# Reshaping a minibinder against a phage gp6-like head-tail connector protein

The target is a phage gp6-like head-tail connector protein.

Target sequence: MNGKPVSTEEFKKFLNLEGIDLDEDALELTLDAAISYCNKRNETEYTKDNCPKEVRLAILGLATHYFENRTGDASQSQTVVLKGVDRLLDIAREKISL

Starting minibinder: SMFGFEFRVDGKTVTQLGEDNIDDDDAEIDASVEIDEDNYFIVYIDGVEYPQDLSINDAKNQPSMVPMEDEDKDLSFLLMLFPNGTLRLIIAQ

A model of the two together, with the target as the first chain:
Amino acid sequence: MNGKPVSTEEFKKFLNLEGIDLDEDALELTLDAAISYCNKRNETEYTKDNCPKEVRLAILGLATHYFENRTGDASQSQTVVLKGVDRLLDIAREKISL
Amino acid sequence: SMFGFEFRVDGKTVTQLGEDNIDDDDAEIDASVEIDEDNYFIVYIDGVEYPQDLSINDAKNQPSMVPMEDEDKDLSFLLMLFPNGTLRLIIAQ
């Protein structure tokens, strides 16, 4: 009913990790964190049915970043990554408002 | 339609490692990435050149990513470079 805007399987497919024995909990956790950020940033509960393509890009980009840095080492990389993500989220807001 | 591409960057050489249509449809897209003489990436999508404000040197200690759109083609994409030499391109159309 309220499907995720990007599924864990889509995220795995993007990362080219299908068939690899992975920490599935880590994948799902990083993806959900990315979805939460985008939902909060644009004040919208994105779902499979309402998610603009730019938001899907932002989710995938951010989730990939989180997954690659899931050991928790905070750095300036979050600032640079968030600029690209925020730009995509702003584009999505512009298209909805107009 | 959403497409994912993975590349390996080694010096000025970009080698494609994989591509997928992430959505469940029969859409196709022709995309590639090159590096110009100033070490900046150029994305090619369906024969159209999109120079990027992203250099091979922009991810020495952290990943970097740049978004771009071509509004006339209803095209949005994201180019991501990681310190380990992985380059990822996500295209939404």

The structures and binding effects here are all model predictions, so experiments might show something different.

## The binder's strands against the target's helices

The first mutant combines M65Y and A92E. On the binder, Met65 in strand 6 lies against the target's Gly61, and Ala92 in strand 8 touches the target's Lys53 and Leu57. The pair seems to hurt predicted binding badly, and the starting design stays.

Tyr65 rests on the target's His65 instead and hydrogen bonds to its backbone, while Glu92 keeps only Leu57. A rigid ring may fit poorly over the glycine, or a carboxylate may be costly beside a leucine, but the effects cannot be separated.

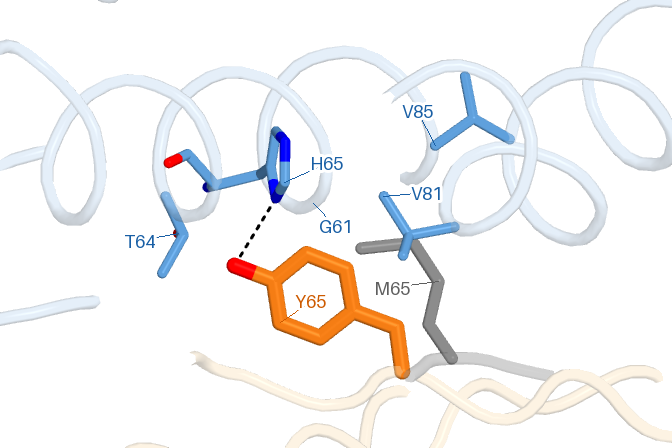
M65Y near the target's Gly61, Thr64 and His65, with the old side chain in gray, the new one in orange and target residues in blue. Each close-up shows one of several predicted models, with close polar atoms joined by dashes; a bond that most other predictions lack is treated as absent in the text.

I91V shortens a strand 8 residue that only grazes the target's Leu57. The binder bearing it is predicted to perform like the best design so far, and it is not kept. Valine is just as marginal a contact, which probably explains the indifference, although the binder's Gln62 now meets the target's Val80.

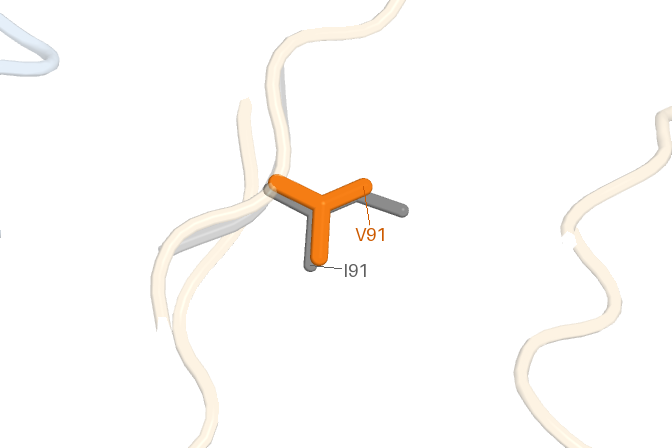
I91V, with no target residue close enough to be drawn.

Next come P67V and L78A. The binder's Pro67, in strand 6, sits on the target's Gly84, Arg87 and Leu88, and its Leu78, in strand 7, also touches Leu88. Predicted binding holds, and neither replacement is retained.

Val67 keeps the proline's partners, and Ala78 contacts the target's Leu57. Nearby, the binder's Met65 gains the target's Val85, while its Met80 and Ala92 lose Phe14 and Leu57 respectively. This looks like a roughly even exchange of nonpolar contacts.

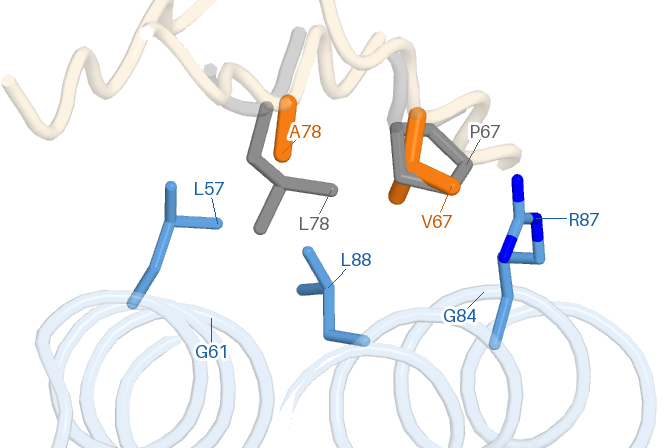
P67V and L78A with the target's Leu57, Gly61, Gly84, Arg87 and Leu88.

I90A trims a strand 8 side chain lodged among the target's Phe14, Leu57 and Leu60. This variant's predicted affinity rises above that of the starting design, making it the best design so far.

Ala90 touches only Phe14, so lost contacts accompany the gain and do not explain it. Perhaps the branched isoleucine crowds this patch, and a methyl group lets the strand settle more comfortably.

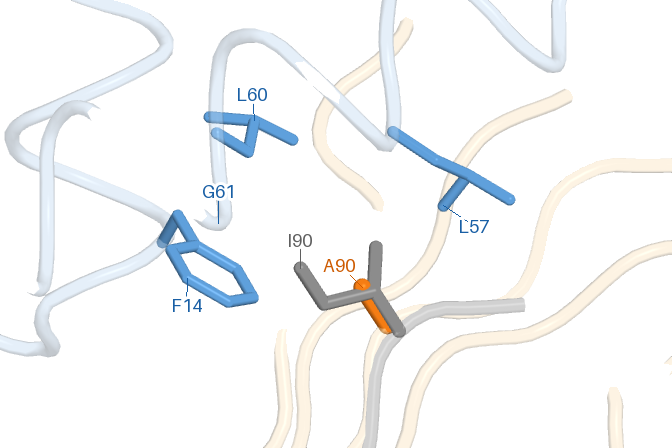
I90A facing the target's Phe14, Leu57, Leu60 and Gly61.

## Strand 2 and the loop before strand 6

With Ala90 in place, D20V and P63L are made together. The binder's Asp20, in strand 2, sits near the like charge of the target's Glu18, and its loop residue Pro63 touches the target's His65 and Val81. The pair seems to help modelled binding, and both are carried forward.

Val20 lies against the target's Lys13. Leu63 keeps the proline's contacts and adds a backbone hydrogen bond to the target's Ser77. Relief of a local repulsion could contribute, as could freeing the loop from the proline ring, but neither replacement is tested alone.

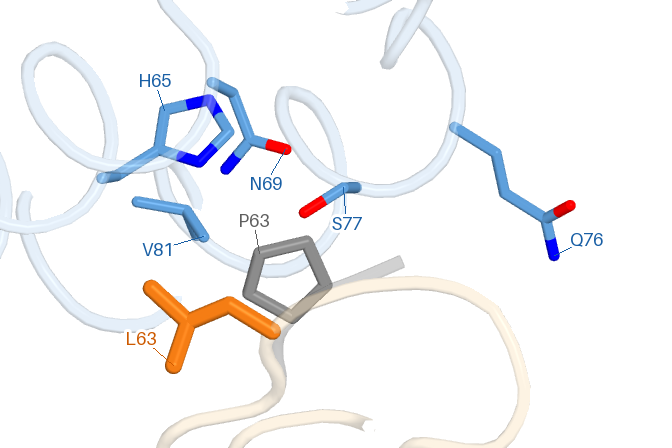
P63L among the target's His65, Asn69, Gln76, Ser77 and Val81.

V20E and Q93W change the binder's new valine, beside the target's Lys13, and its terminal glutamine, which hardly reaches the target's Lys53. In the prediction this mutant performs like the best design so far, which stays unchanged.

Glu20 still touches Lys13, now joined by the binder's Ile22, and Trp93 remains peripheral. Position 20 apparently need not be hydrophobic, so the preceding gain is unlikely to come simply from removing a negative charge.

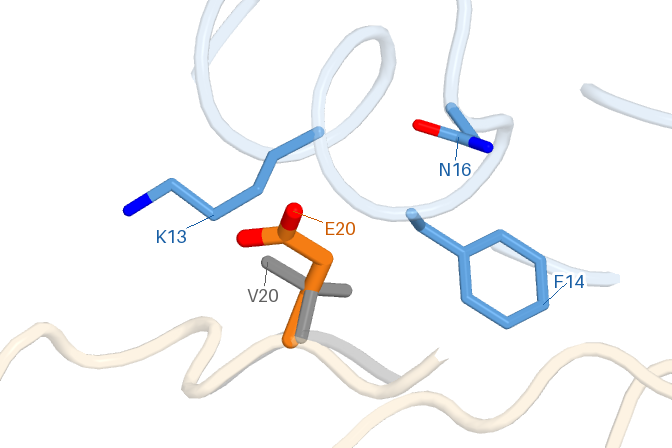
V20E beside the target's Lys13, Phe14 and Asn16.

## Along strands 6 and 7

P67W puts an indole where the binder's proline meets the target's Gly84, Arg87 and Leu88. Computed binding worsens, and the proline stays.

Trp67 loses Leu88. The binder also loses the hydrogen bonds from its Ser76 to the target's Glu54 and from its Leu63 to the target's Ser77, despite new contacts elsewhere on strand 7. The ring is probably too large for this spot and shifts the sheet.

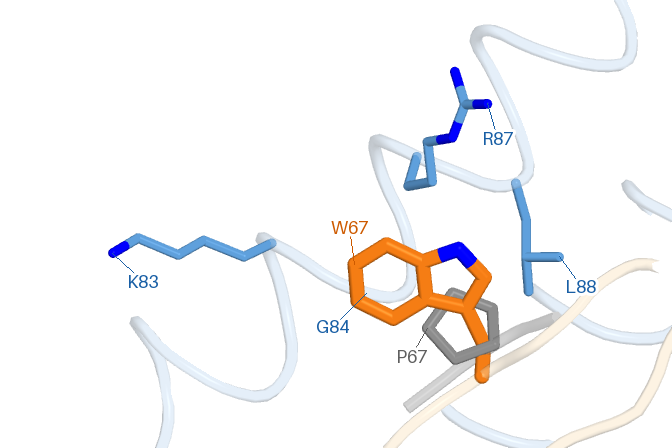
P67W against the target's Lys83, Gly84, Arg87 and Leu88.

F77R replaces a strand 7 phenylalanine that makes only glancing contact with the target's Leu57. The variant's predicted affinity sinks below that of the best design so far, and it is dropped.

Arg77 is no more engaged, but the binder's Glu69 loses its salt bridge to the target's Lys95, and the loop's bond to the target's Ser77 disappears. The effect looks indirect, with the phenylalanine perhaps supporting the binder's own fold.

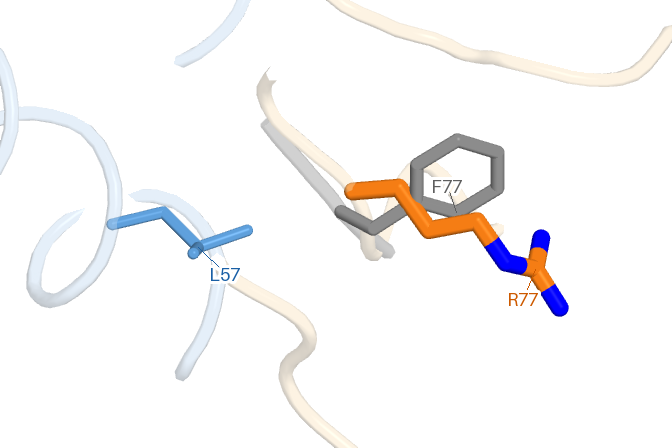
F77R and the target's Leu57.

E69R reverses a charge on strand 6. The binder's Glu69 touches the target's Ile91 and pairs with Lys95, but also lies near Glu54. The reversal seems not to matter for predicted binding and is not adopted.

Arg69 keeps Ile91 and forms a salt bridge with Glu54, only to find itself near the target's Lys53 and Lys95. The bond to the target's Ser77 is again absent. On such a mixed patch, either charge probably buys attraction at the price of repulsion.

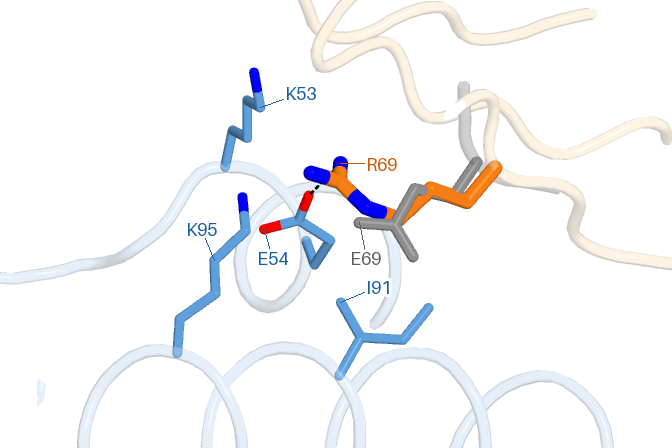
E69R among the target's Lys53, Glu54, Ile91 and Lys95.

S64K lengthens a strand 6 residue that scarcely reaches the target's Val80. The binder bearing it is computed to match the best design so far, and serine is retained. Lys64 makes fuller contact with Val80, while the binder's Leu63 loses its bond to the target's Ser77. Either these changes cancel or neither is worth much.

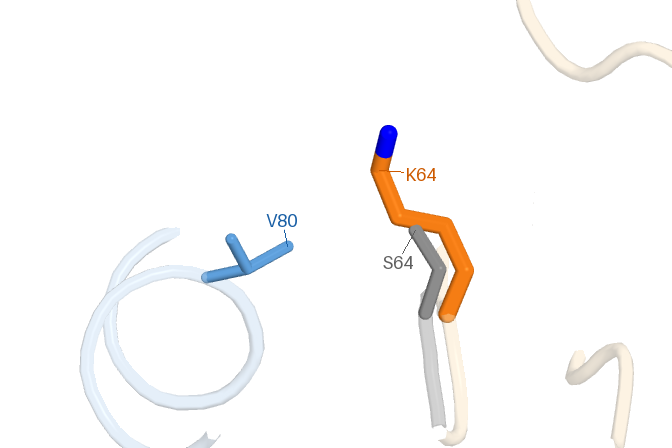
S64K next to the target's Val80.

## The loops and the contacts around the target's Phe14 and Gly84

L63T alters the binder's loop leucine, which touches the target's His65 and Val81 and makes the backbone bond to Ser77. Modelled binding holds, and leucine stays.

Thr63 keeps Val81 and the hydrogen bond but gives up His65, with a few contacts shifting elsewhere. A large hydrophobic side chain therefore seems unnecessary here.

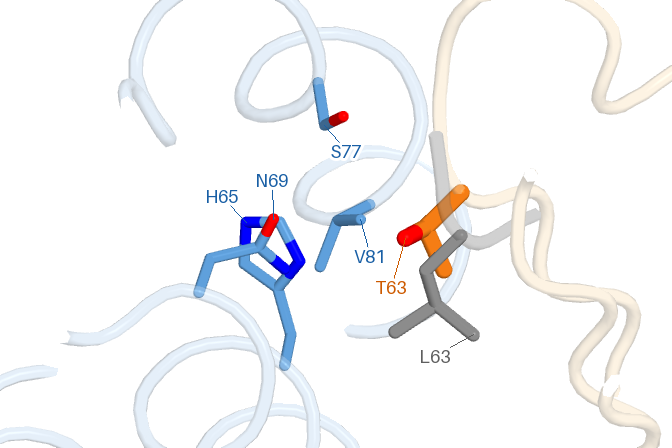
L63T with the target's His65, Asn69, Ser77 and Val81.

I22H and R88L both border the target's Phe14. The binder's loop residue Ile22 touches that ring and the target's Glu10. Its Arg88, in strand 8, lies along the target's Phe14 and Leu15 and hydrogen bonds to their backbones. The variant's expected affinity falls below that of the best design so far, and both replacements are discarded.

His22 contacts the target's Lys13 and Phe14, while the new leucine touches Phe14, Leu17 and Glu18. Arginine can donate hydrogen bonds to exposed carbonyls at a helix end, which a leucine side chain cannot. That loss is a plausible cause, though the histidine may share the blame.

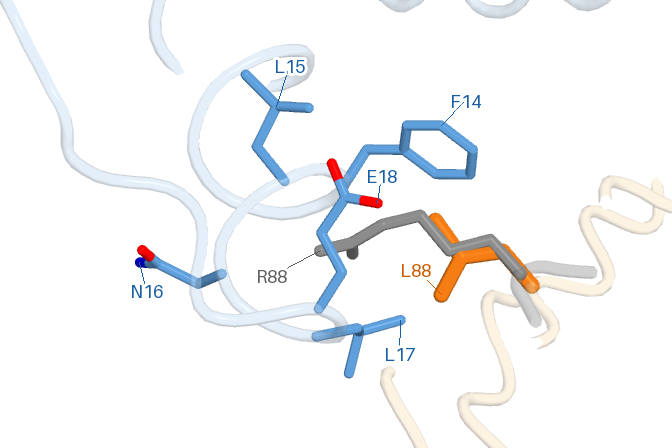
R88L beside the target's Phe14, Leu15, Asn16, Leu17 and Glu18.

Q62D is paired with P67V. The binder's Gln62, in a loop, touches the target's Ser77, and its Pro67 still sits on the target's Gly84, Arg87 and Leu88. Together they seem to help predicted binding, and this mutant becomes the best design so far.

Both new residues keep their predecessors' partners. Elsewhere, the binder's Ile22 gains a backbone hydrogen bond to the target's Lys13, and its Met65 moves from the target's Gly61 to Gly84. The loop's bond to Ser77 goes, as does the contact of the binder's Leu78 with Leu88. A subtle reseating may be responsible. P67V was neutral alongside L78A, but that different background does not establish Asp62 as the cause.

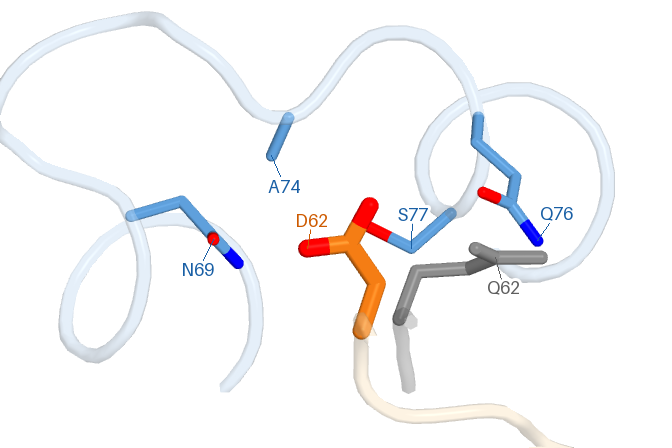
Q62D near the target's Asn69, Ala74, Gln76 and Ser77.

V67G and D74E follow on this new background. The binder's Val67 covers the target's Gly84, Arg87 and Leu88, and its Asp74, in strand 7, forms salt bridges with the target's Lys53 and Lys95, close to Glu54. Predicted binding worsens, so neither is kept.

Gly67 has almost no hold on the helix, and Glu74 loses the salt bridges despite having the same charge. Either loss could account for the result, and glycine may also loosen the strand.

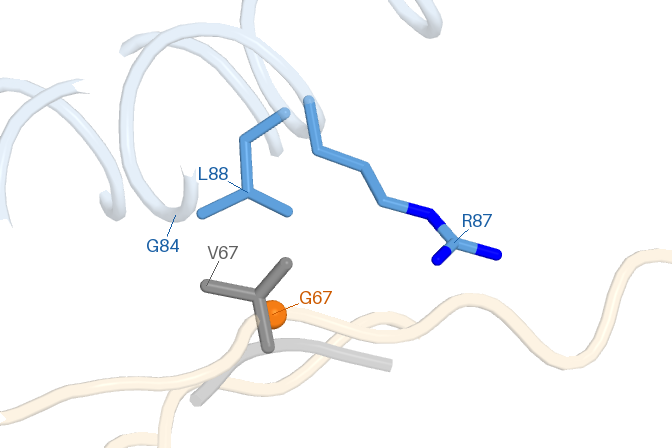
V67G opposite the target's Gly84, Arg87 and Leu88.

I22G and D62A shorten side chains in separate binder loops. Ile22 touches the target's Glu10 and Phe14 and has a backbone bond to Lys13, while Asp62 touches the target's Ser77. The binder bearing them is predicted to underperform the best design so far and is set aside.

Gly22 merely brushes Lys13, and the binder's Arg88 no longer lies against Phe14. Ala62 switches to the target's Gln76. Uncovering Phe14 is an appealing explanation, though a cost from the alanine cannot be excluded.

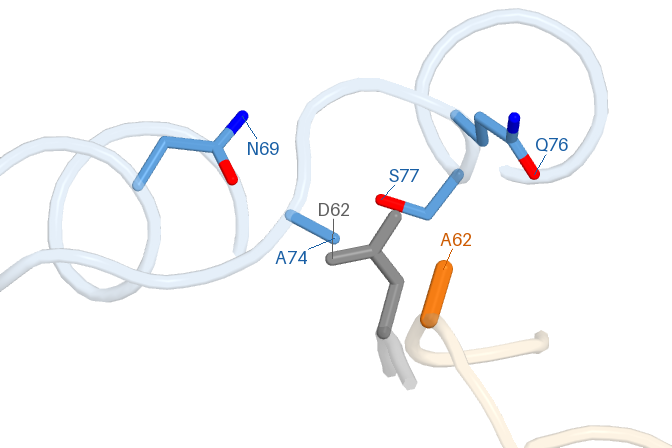
D62A with the target's Asn69, Ala74, Gln76 and Ser77.

D23E and D62N change the same loops. The binder's Asp23 pairs with the target's Arg56 near the like charge of Glu10, and its Asp62 rests on the target's Ser77. The variant's computed affinity stays about level, and both aspartates remain.

Glu23 preserves the salt bridge, Asn62 touches the target's Gln76 as well as Ser77, and the binder's Asp24 pairs with the target's Lys13. Unless the replacements offset each other, position 62 does not require a charge.

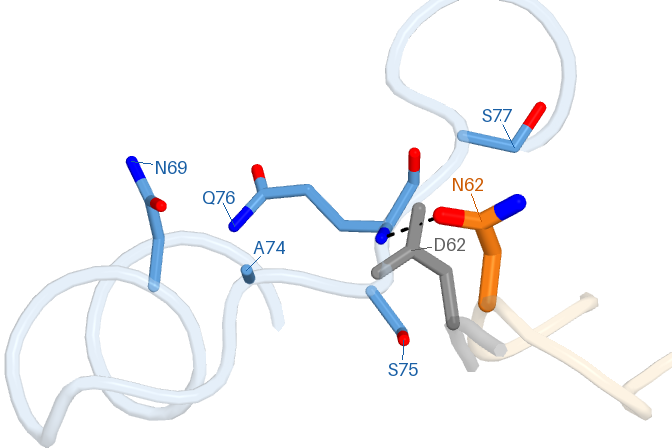
D62N beside the target's Asn69, Ala74, Ser75, Gln76 and Ser77.

## The sheet facing the target's Asn16 and Thr64

E6D and R88E come together. The binder's Glu6, in strand 1, hydrogen bonds to the target's Asn16, next to where its Arg88 holds the backbone of the target's Phe14 and Leu15. The pair seems to hurt modelled binding and is not carried forward.

Asp6 keeps the bond to Asn16, whereas Glu88 only touches Phe14 and makes no backbone bonds. A carboxylate is a poor partner for carbonyl oxygens. Both mutants lacking Arg88 fare worse, which points to the arginine, although each carries another replacement.

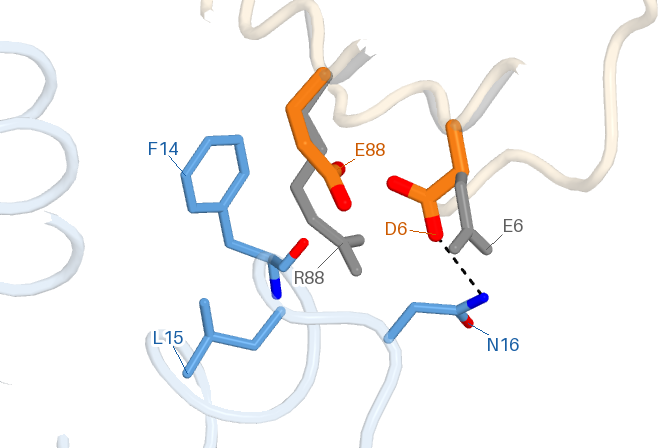
R88E and E6D around the target's Phe14, Leu15 and Asn16.

D74S and M80R both lie on strand 7. The binder's Asp74 bridges the target's Lys53 and Lys95, and its Met80 rests on the target's Thr64. The binder bearing them is predicted to fall far short of the best design so far and is rejected.

Ser74 loses the salt bridges. Arg80 reaches the target's Gln76 and pairs with Glu68, but the binder's Phe82, Leu63 and Glu6 lose the target's Thr64, His65 and Asn16 respectively. The new charge pairing probably cannot repay the disturbed packing and the missing aspartate, though their shares are unknown.

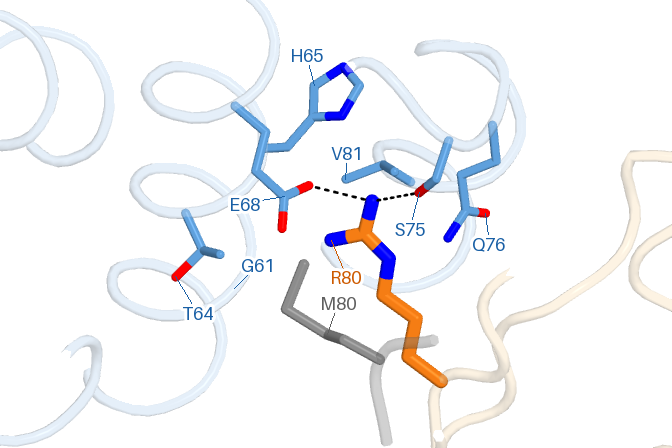
M80R among the target's Gly61, Thr64, His65, Glu68 and Gln76.

## The whole interface

The best design overall carries D20V, Q62D, P63L, P67V and I90A. It is predicted to bind far better than the start, and its interface is modelled with confidence.

Final sequence: SMFGFEFRVDGKTVTQLGEVNIDDDDAEIDASVEIDEDNYFIVYIDGVEYPQDLSINDAKNDLSMVVMEDEDKDLSFLLMLFPNGTLRLAIAQ

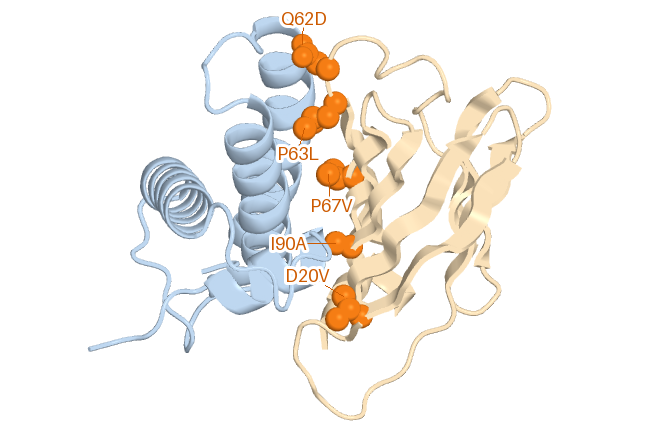
The final complex, with the target in pale blue, the binder in pale orange and side chains that differ from the start as orange spheres.

The predictions favor a largely nonpolar sheet sized to lie against the target's helices. The clearest evidence is at binder position 90, where alanine alone improves on isoleucine beside the target's Phe14. Position 67 suits a compact residue such as valine over the target's Gly84, Arg87 and Leu88. The binder's Met2, Leu78 and Ala92 cover the target's Leu57, its Met65 meets Val81 and Gly84, and its Met80 and Phe82 cover Thr64.

Around that face, the favored designs keep Ile22 against the target's Phe14, Arg88 bonded to the backbone of Phe14 and Leu15, an acid at position 23 for the target's Arg56, and Asp74 between its Lys53 and Lys95. These preferences rest on paired replacements and are less certain. Binder positions 20, 63, 64, 69, 91 and 93 tolerate some variety.

The predictions argue against tryptophan at binder position 67 and arginine at 77. With the same caution about pairs, they also disfavor glycine at 22 or 67, tyrosine at 65, arginine at 80, glutamate at 92, and giving up Asp74 or Arg88.